Client: The target is a SIS domain-containing protein from Holdemanella: MTIRNINVEQLNVILSLIQNAKHVLVCAVGNTIPVVLDCMFKFNEIGISTFTSTIWENQASYALGLDSNDVVIAISNSGESSQVLAVFREMKKRHVHTIGITNTLEDSQDQISQCEELYASLKV

The starting nanobody is: EVQLVESGGGLVQPGGSLRLSCAASGFDLSDYWMYWVRQAPGKGLEWVSEIKRDGSTTKYADSVEGRFTISRDNAKNTLYLQMNSLRPEDTAVYYCAKLQSVTLNGGPELDSRGQGTLVTVSS

Predicted structure:
């Protein structure tokens, strides 16, 4: 049973998951790949072991090696890419925490700003 | 495979106390943020409490703050909810759940596998 629409402060949960993760995968497809590359650079700068790739199959292969000590962050404009959904389905089977970052306005600056907010909060 | 089994519910008078237990199997409780949620008859699910993986941070819904205490014993792979000063409005089926995902603009998704445990507070 999946339970949604609960009034919980999402940012604090997200920050704690990232801070405590052994490995972080940041995944995206298409036009959001530059955002995940930027996120990877920023997180690694502050000591959070983060992986991504410009090649989807490398992202997917990396995801298959993750476990409950790890986190997958998916960044997308729609949040419903079949590739992203397939990774989330596999991460549920493997009990890997997932974090979703979506932008319905298709403005990459908003996604860049969300990654910068996470980075600034984690840096403190 | 993955199982959460809630227990400890029952009939209790207003002002009474109950301790709920949630036994986990098929996974290590220590890897997850854990939650208690409840569903009153004819109503939707309501968040009750949250606890970090290591137990260092707990949060409660306003309606139960000061009366309920969430705790975990990771060595026993068990989550607890101590409920004191119970009121009739606490009557609900209580479920434990583990965090599965969180969306920055949407909120957490919890995975609940148990049947829940019924708590009835009535004179």
């Amino acid at each position: 049973m999946t339970i949604r629409n609960i009034n919980v402060e999402q940012l604090n949960v997200i920050l704690s998951l990232i801070q405590n993760a052994k490995h972080v995968l940041v995944c995206a497809v298409g036009n959001t790949i530059p955002v995940v590359l930027d996120c990877m650079f920023k997180f690694n700068e502050i000591g959070i072991s983060t992986f991504t790739s410009t090649i989807w199959e490398n992202q997917a292969s990396y995801a298959l090696g993750l476990d409950s000590n790890d986190v997958v962050i998916a960044i997308s404009n729609s949040g419903e890419s079949s590739q992203v959904l397939a990774v989330f389905r596999e991460m549920k089977k493997r009990h890997v925490h997932t974090i979703g970052i979506t932008n319905t306005l298709e403005d990459s600056q908003d996604q860049i700003s969300q990654c910068e907010e996470l980075y600034a909060s984690l840096k403190v | 495979e993955v199982q959460l089994v809630e227990s400890g519910g029952g009939l209790v008078q207003p002002g009474g106390s109950l301790r709920l237990s949630c036994a986990a199997s098929g996974f290590d409780l220590s890897d997850y943020w854990m939650y208690w949620v409840r569903q009153a008859p004819g109503k939707g699910l309501e968040w009750v409490s949250e606890i970090k993986r290591d137990g260092s941070t707990t949060k409660y819904a306003d309606s139960v703050e000061g009366r309920f205490t969430i705790s975990r014993d990771n060595a026993k792979n068990t989550l607890y909810l101590q409920m004191n000063s119970l009121r009739p409005e606490d009557t609900a089926v209580y479920y434990c759940a583990k965090l599965q995902s969180v969306t920055l603009n949407g909120g957490p998704e919890l995975d609940s596998r148990g049947q829940g445990t019924l708590v009835t507070v009535s004179s």

Consultant: Every structure and binding outcome here comes from prediction, not measurement.

Client: Numbering sequentially along each chain, is Q100→Y in the binder's CDR3 an improvement or a regression?

Consultant: The start has no reliable pose, so Q100's partners are unknown. The prediction is a regression. The variant cannot be placed reliably either, so no contacts explain it.

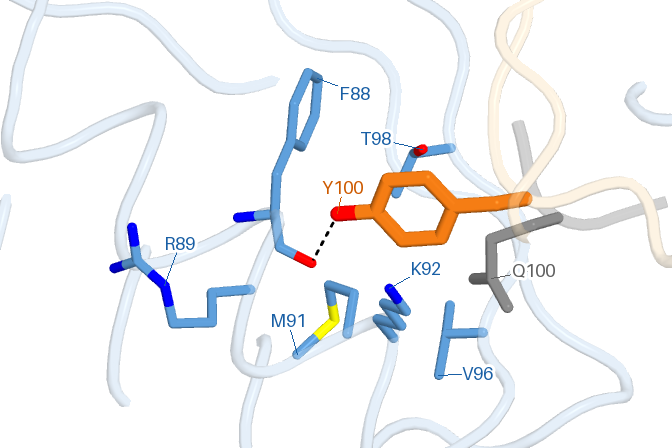
Q100→Y, with the old side chain gray, the new one orange and target residues, including F88, K92 and T98, blue. Only one of the repeated predictions is pictured each time, with dashes for its possible hydrogen bonds; the text follows the consensus of the predictions, so the two can differ.

Client: What's the binding outcome of L110→W, also in CDR3?

Consultant: L110's contacts are equally uncertain. Predicted binding is reduced, and without a dependable pose the cause stays open. The start remains the best design so far.

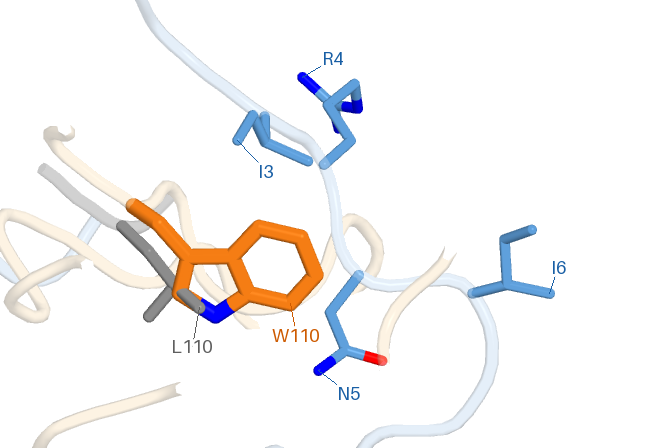
L110→W with target residues I3, R4, N5 and I6.

Client: Is L99→Y in the same loop affinity-enhancing, affinity-reducing or neutral?

Consultant: L99 has no assignable partners in the start. The mutation is predicted to be affinity-reducing. Again there is no trustworthy structure to explain why, and leucine stays.

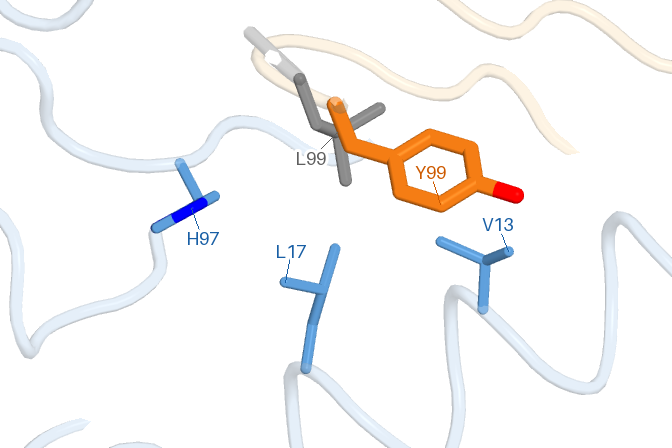
L99→Y with target residues V13, L17 and H97.

Client: Is P108→I expected to keep, gain or lose binding?

Consultant: What this CDR3 proline touches is unknown. The variant is likely to gain predicted binding, and becomes the best design so far. A credible pose now appears, with I108 against the target's V8. Isoleucine plausibly gives that valine a better hydrophobic partner, and removing proline may also free the loop's backbone.

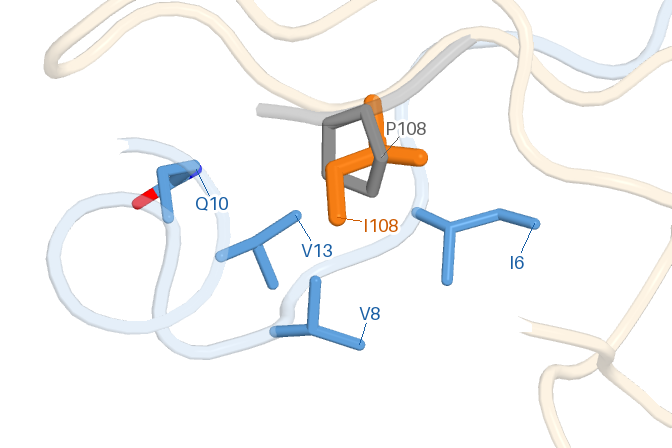
P108→I with target residues I6, V8, Q10 and V13.

Client: With I108 in place, does L104→F + N105→L improve complementarity?

Consultant: In CDR3, L104 rests against the target's I14 and Q114 and shares a backbone hydrogen bond with its G100, while N105 grazes target residues Q10 and Q114. No, predicted binding worsens greatly. The pose becomes unreliable, and this variant alone cannot show which mutation is responsible. Neither is kept.

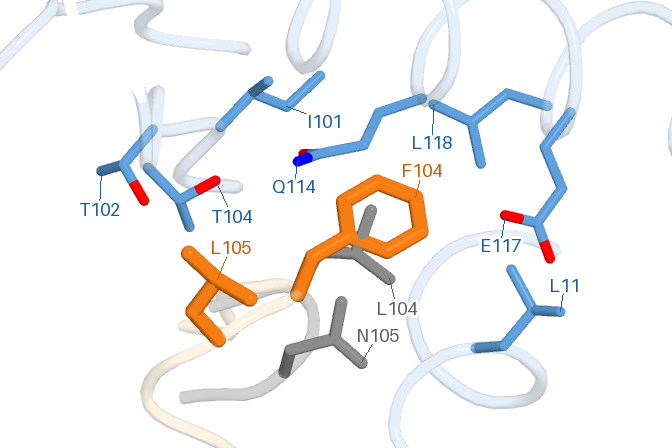
L104→F + N105→L with target residues including L11, I101, Q114 and L118.

Client: How does L110→R alter the interaction?

Consultant: In the best design so far, L110 lies against the target's I3 and I6, with a backbone hydrogen bond to I3. The predicted interaction is sharply diminished, so leucine stays. No dependable pose remains, but a long, charged side chain probably makes a poor neighbour for two isoleucines. Tryptophan also fares worse here, so shape may matter as well as hydrophobicity.

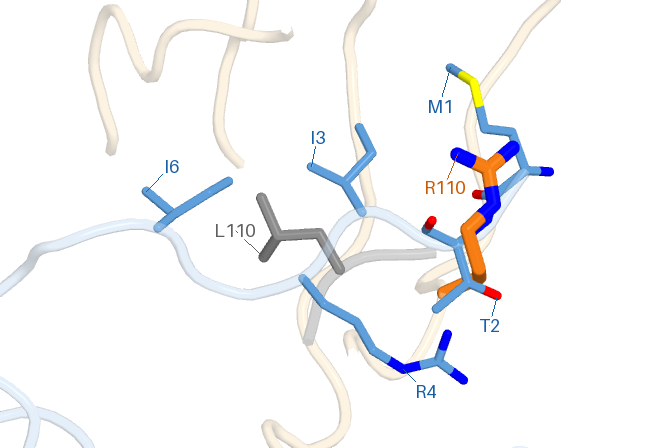
L110→R laid onto the earlier design's pose, with target residues including M1, I3, R4 and I6.

Client: Is T103→Y an improvement or a regression?

Consultant: T103, in CDR3, touches only the target's G100. The prediction is an improvement, making this the best design so far. Y103 keeps that contact and reaches F88 on a target helix, which suggests that the larger ring adds aromatic packing beyond threonine's reach. Elsewhere, binder Y32 meets target H95, and binder S101 trades packing against target T98 for a hydrogen bond to it.

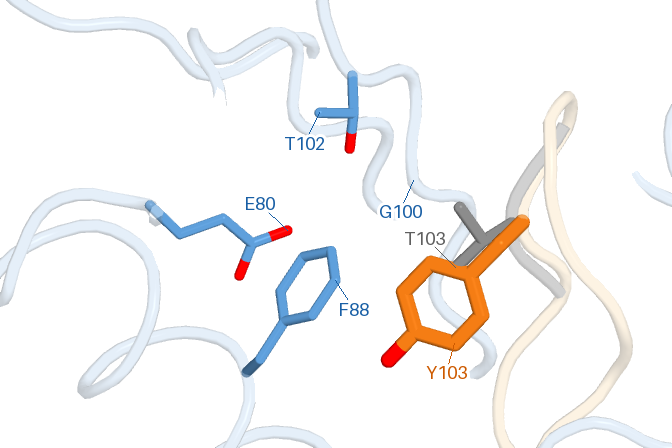
T103→Y with target residues E80, F88, G100 and T102.

Client: What's the binding outcome of K98→D on top of that?

Consultant: K98, at the base of CDR3, both leans on the target's H95 and hydrogen-bonds to it. A reduction is predicted, so lysine stays. D98 keeps a hydrogen bond but loses the packing, perhaps because it lacks lysine's long hydrocarbon stem. Contacts also appear elsewhere, including a salt bridge from binder D111 to target K92, so the contacts explain the result only partly.

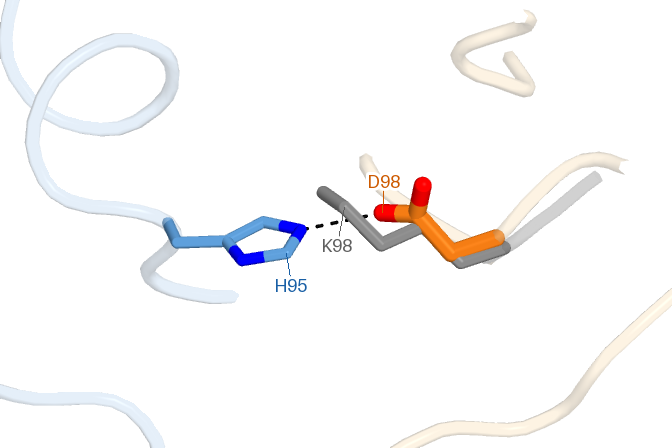
K98→D with target residue H95.

Client: Classify L104→F alone as affinity-enhancing, affinity-reducing or neutral.

Consultant: L104 now sits among the target's I14, I101 and Q114, its backbone bonded to G100. The mutation is predicted to be neutral. F104 preserves all of that and adds target L118, while binder Y32 loses its packing against target H95. The site seems to accept either hydrophobic side chain, and leucine stays. This casts suspicion on N105→L, or the combination, in the earlier pair, although that variant lacks Y103.

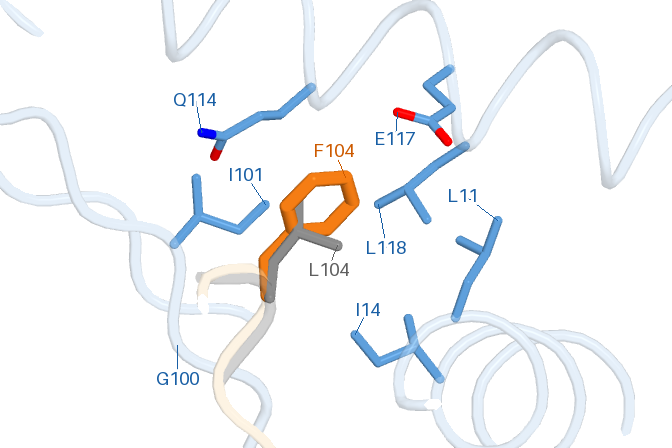
L104→F with target residues including I14, I101, Q114 and L118.

Client: Should D31→S in CDR1 keep, gain or lose binding?

Consultant: D31 touches the target's loop residue S68 and hydrogen-bonds to it. The variant is likely to keep its predicted binding. S31 only brushes target S68 and H97, while binder S112 picks up target M1. The aspartate's hydrogen bond appears dispensable or compensated for, and the best design so far is unchanged.

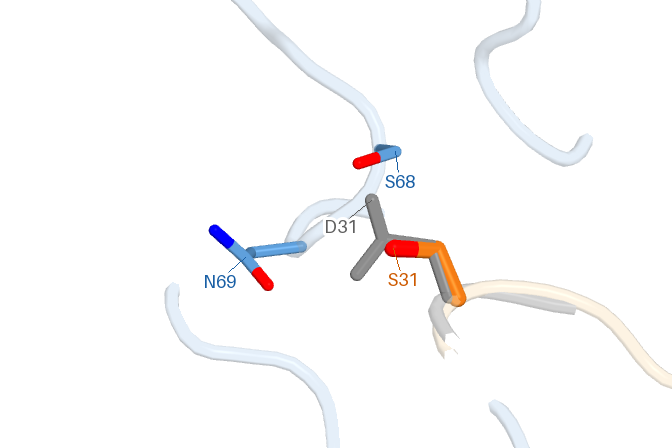
D31→S with target residues S68 and N69.

Client: Does L29→F + D31→N improve complementarity?

Consultant: Both are in CDR1, where L29 has no consistent target contact and D31 holds the target's S68. Yes, predicted binding improves, and both are carried forward. N31 hydrogen-bonds to target N69 instead, and F29 still has no lasting partner on the target. Binder R53 and Y103 gain contacts with target N20 and R4 respectively, while binder Y32 stops packing against H95. The neutral amide may suit this target loop, or phenylalanine may reshape CDR1 from within, but neither can be credited alone.

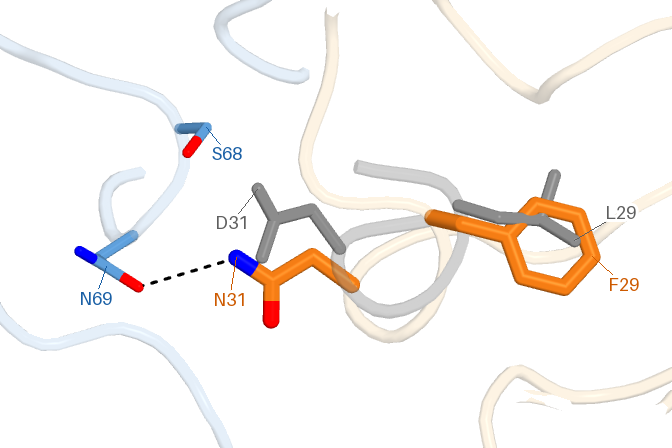
L29→F + D31→N with target residues S68 and N69.

Client: How does N31→P + S101→Q alter the interaction?

Consultant: N31 hydrogen-bonds to the target's N69, and S101, in CDR3, to its strand residue T98. The modelled interaction is greatly diminished, and the pair is dropped. Both bonds give way to simple packing, P31 against target S68 and Q101 against target F88 and T98. Binder K98, V102 and Y103 each lose a contact too. Proline may constrain CDR1, or the longer glutamine may displace CDR3; their effects cannot be separated.

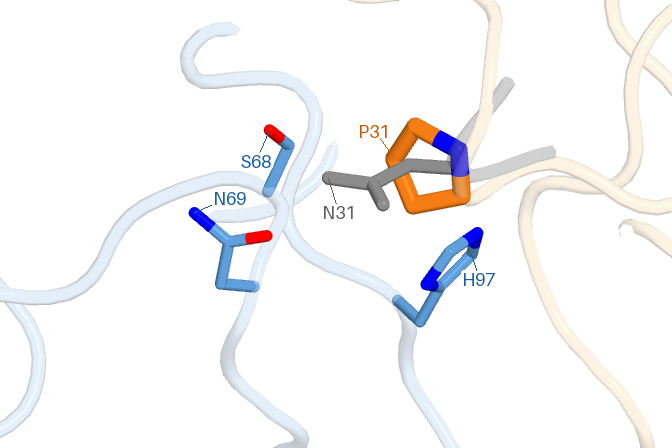
N31→P with target residues S68, N69 and H97.

Client: Is E109→L an improvement or a regression?

Consultant: E109, in CDR3, forms a salt bridge with the target's K92, and both touches and hydrogen-bonds to its T2. A large regression is predicted, so glutamate stays. L109 still touches T2 but can make neither polar interaction, which probably accounts for much of the loss. Binder V2, R53 and K98 also lose contacts, and a new hydrogen bond from binder N105 to target T102 does not make up the difference.

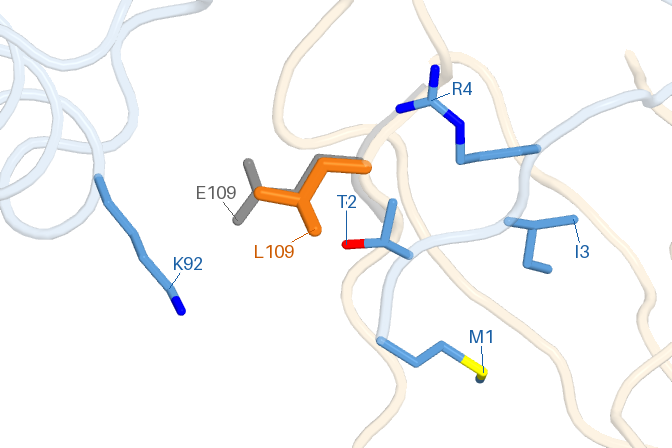
E109→L with target residues including T2, R4 and K92.

Client: What's the binding outcome of Y103→K?

Consultant: Y103 lies against the target's R4, F88 and G100. The prediction is a reduction, and tyrosine is retained. K103 merely skims target Q10, I14 and G100, and binder K98, V102 and I108 each lose some packing. Like threonine, lysine offers no ring for F88, and its positive charge may be unwelcome near R4.

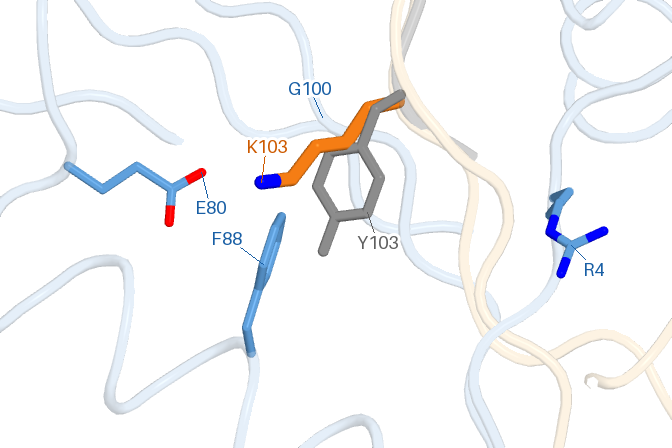
Y103→K with target residues R4, E80, F88 and G100.

Client: Is L99→Y + L110→I affinity-enhancing, affinity-reducing or neutral?

Consultant: L99 nestles against the target's L17 and H97, while L110 now makes only glancing contact with its M1, T2 and I3. The pair is predicted to be strongly affinity-reducing, and leaves no reliable pose to inspect. L99→Y also fares worse alone in the starting design, so tyrosine may be too bulky there, but the share due to L110→I is unknown.

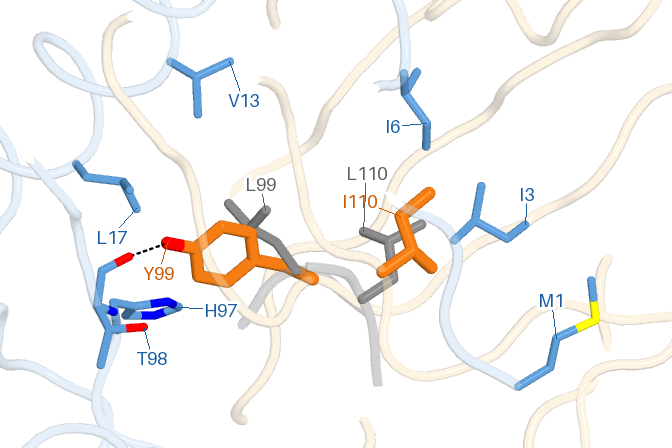
L99→Y + L110→I with target residues including I3, I6, L17 and H97.

Client: Which design is best overall?

Consultant: The one carrying L29→F + D31→N + T103→Y + P108→I. It is predicted to bind far better than the start, with a confidently modelled interface. Its sequence is: EVQLVESGGGLVQPGGSLRLSCAASGFDFSNYWMYWVRQAPGKGLEWVSEIKRDGSTTKYADSVEGRFTISRDNAKNTLYLQMNSLRPEDTAVYYCAKLQSVYLNGGIELDSRGQGTLVTVSS

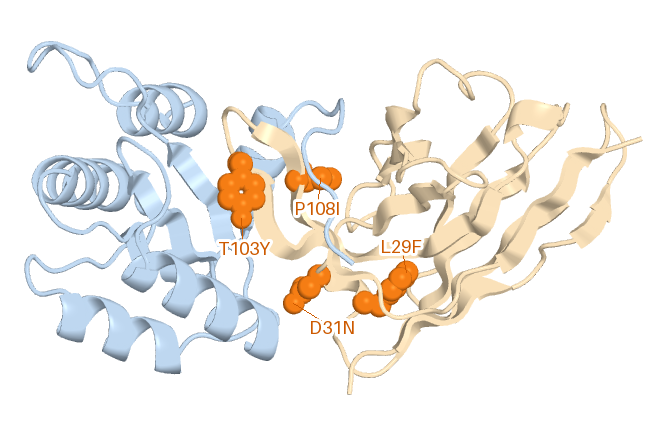
The whole final complex, with the target pale blue, the binder pale orange and the side chains that differ from the start as orange spheres.

Client: What does this target want from a binder?

Consultant: The predictions favor a CDR3 that pairs with a target strand, through backbone hydrogen bonds from binder Q100, V102 and L104 to target T98 and G100. Around that pairing they favor hydrophobic side chains: leucine at 99 against target L17 and H97, an aromatic ring at 103 against F88, leucine or phenylalanine at 104 beside I14, and isoleucine at 108 against I6 and V8. The binder's framework residues V37, L45, W47 and Y95 cover the target's N-terminal stretch.

The favored polar contacts join binder E109 to target K92 and T2, binder K98 to H95, and binder S101 to T98. In CDR1, N31 reaching target N69 is favored together with F29.

The predictions disfavor tyrosine at 99 or 100, aspartate at 98, lysine at 103, leucine at 109, and tryptophan or arginine at 110. N105→L, N31→P, S101→Q and L110→I are suspect, though each appears only as half of a pair.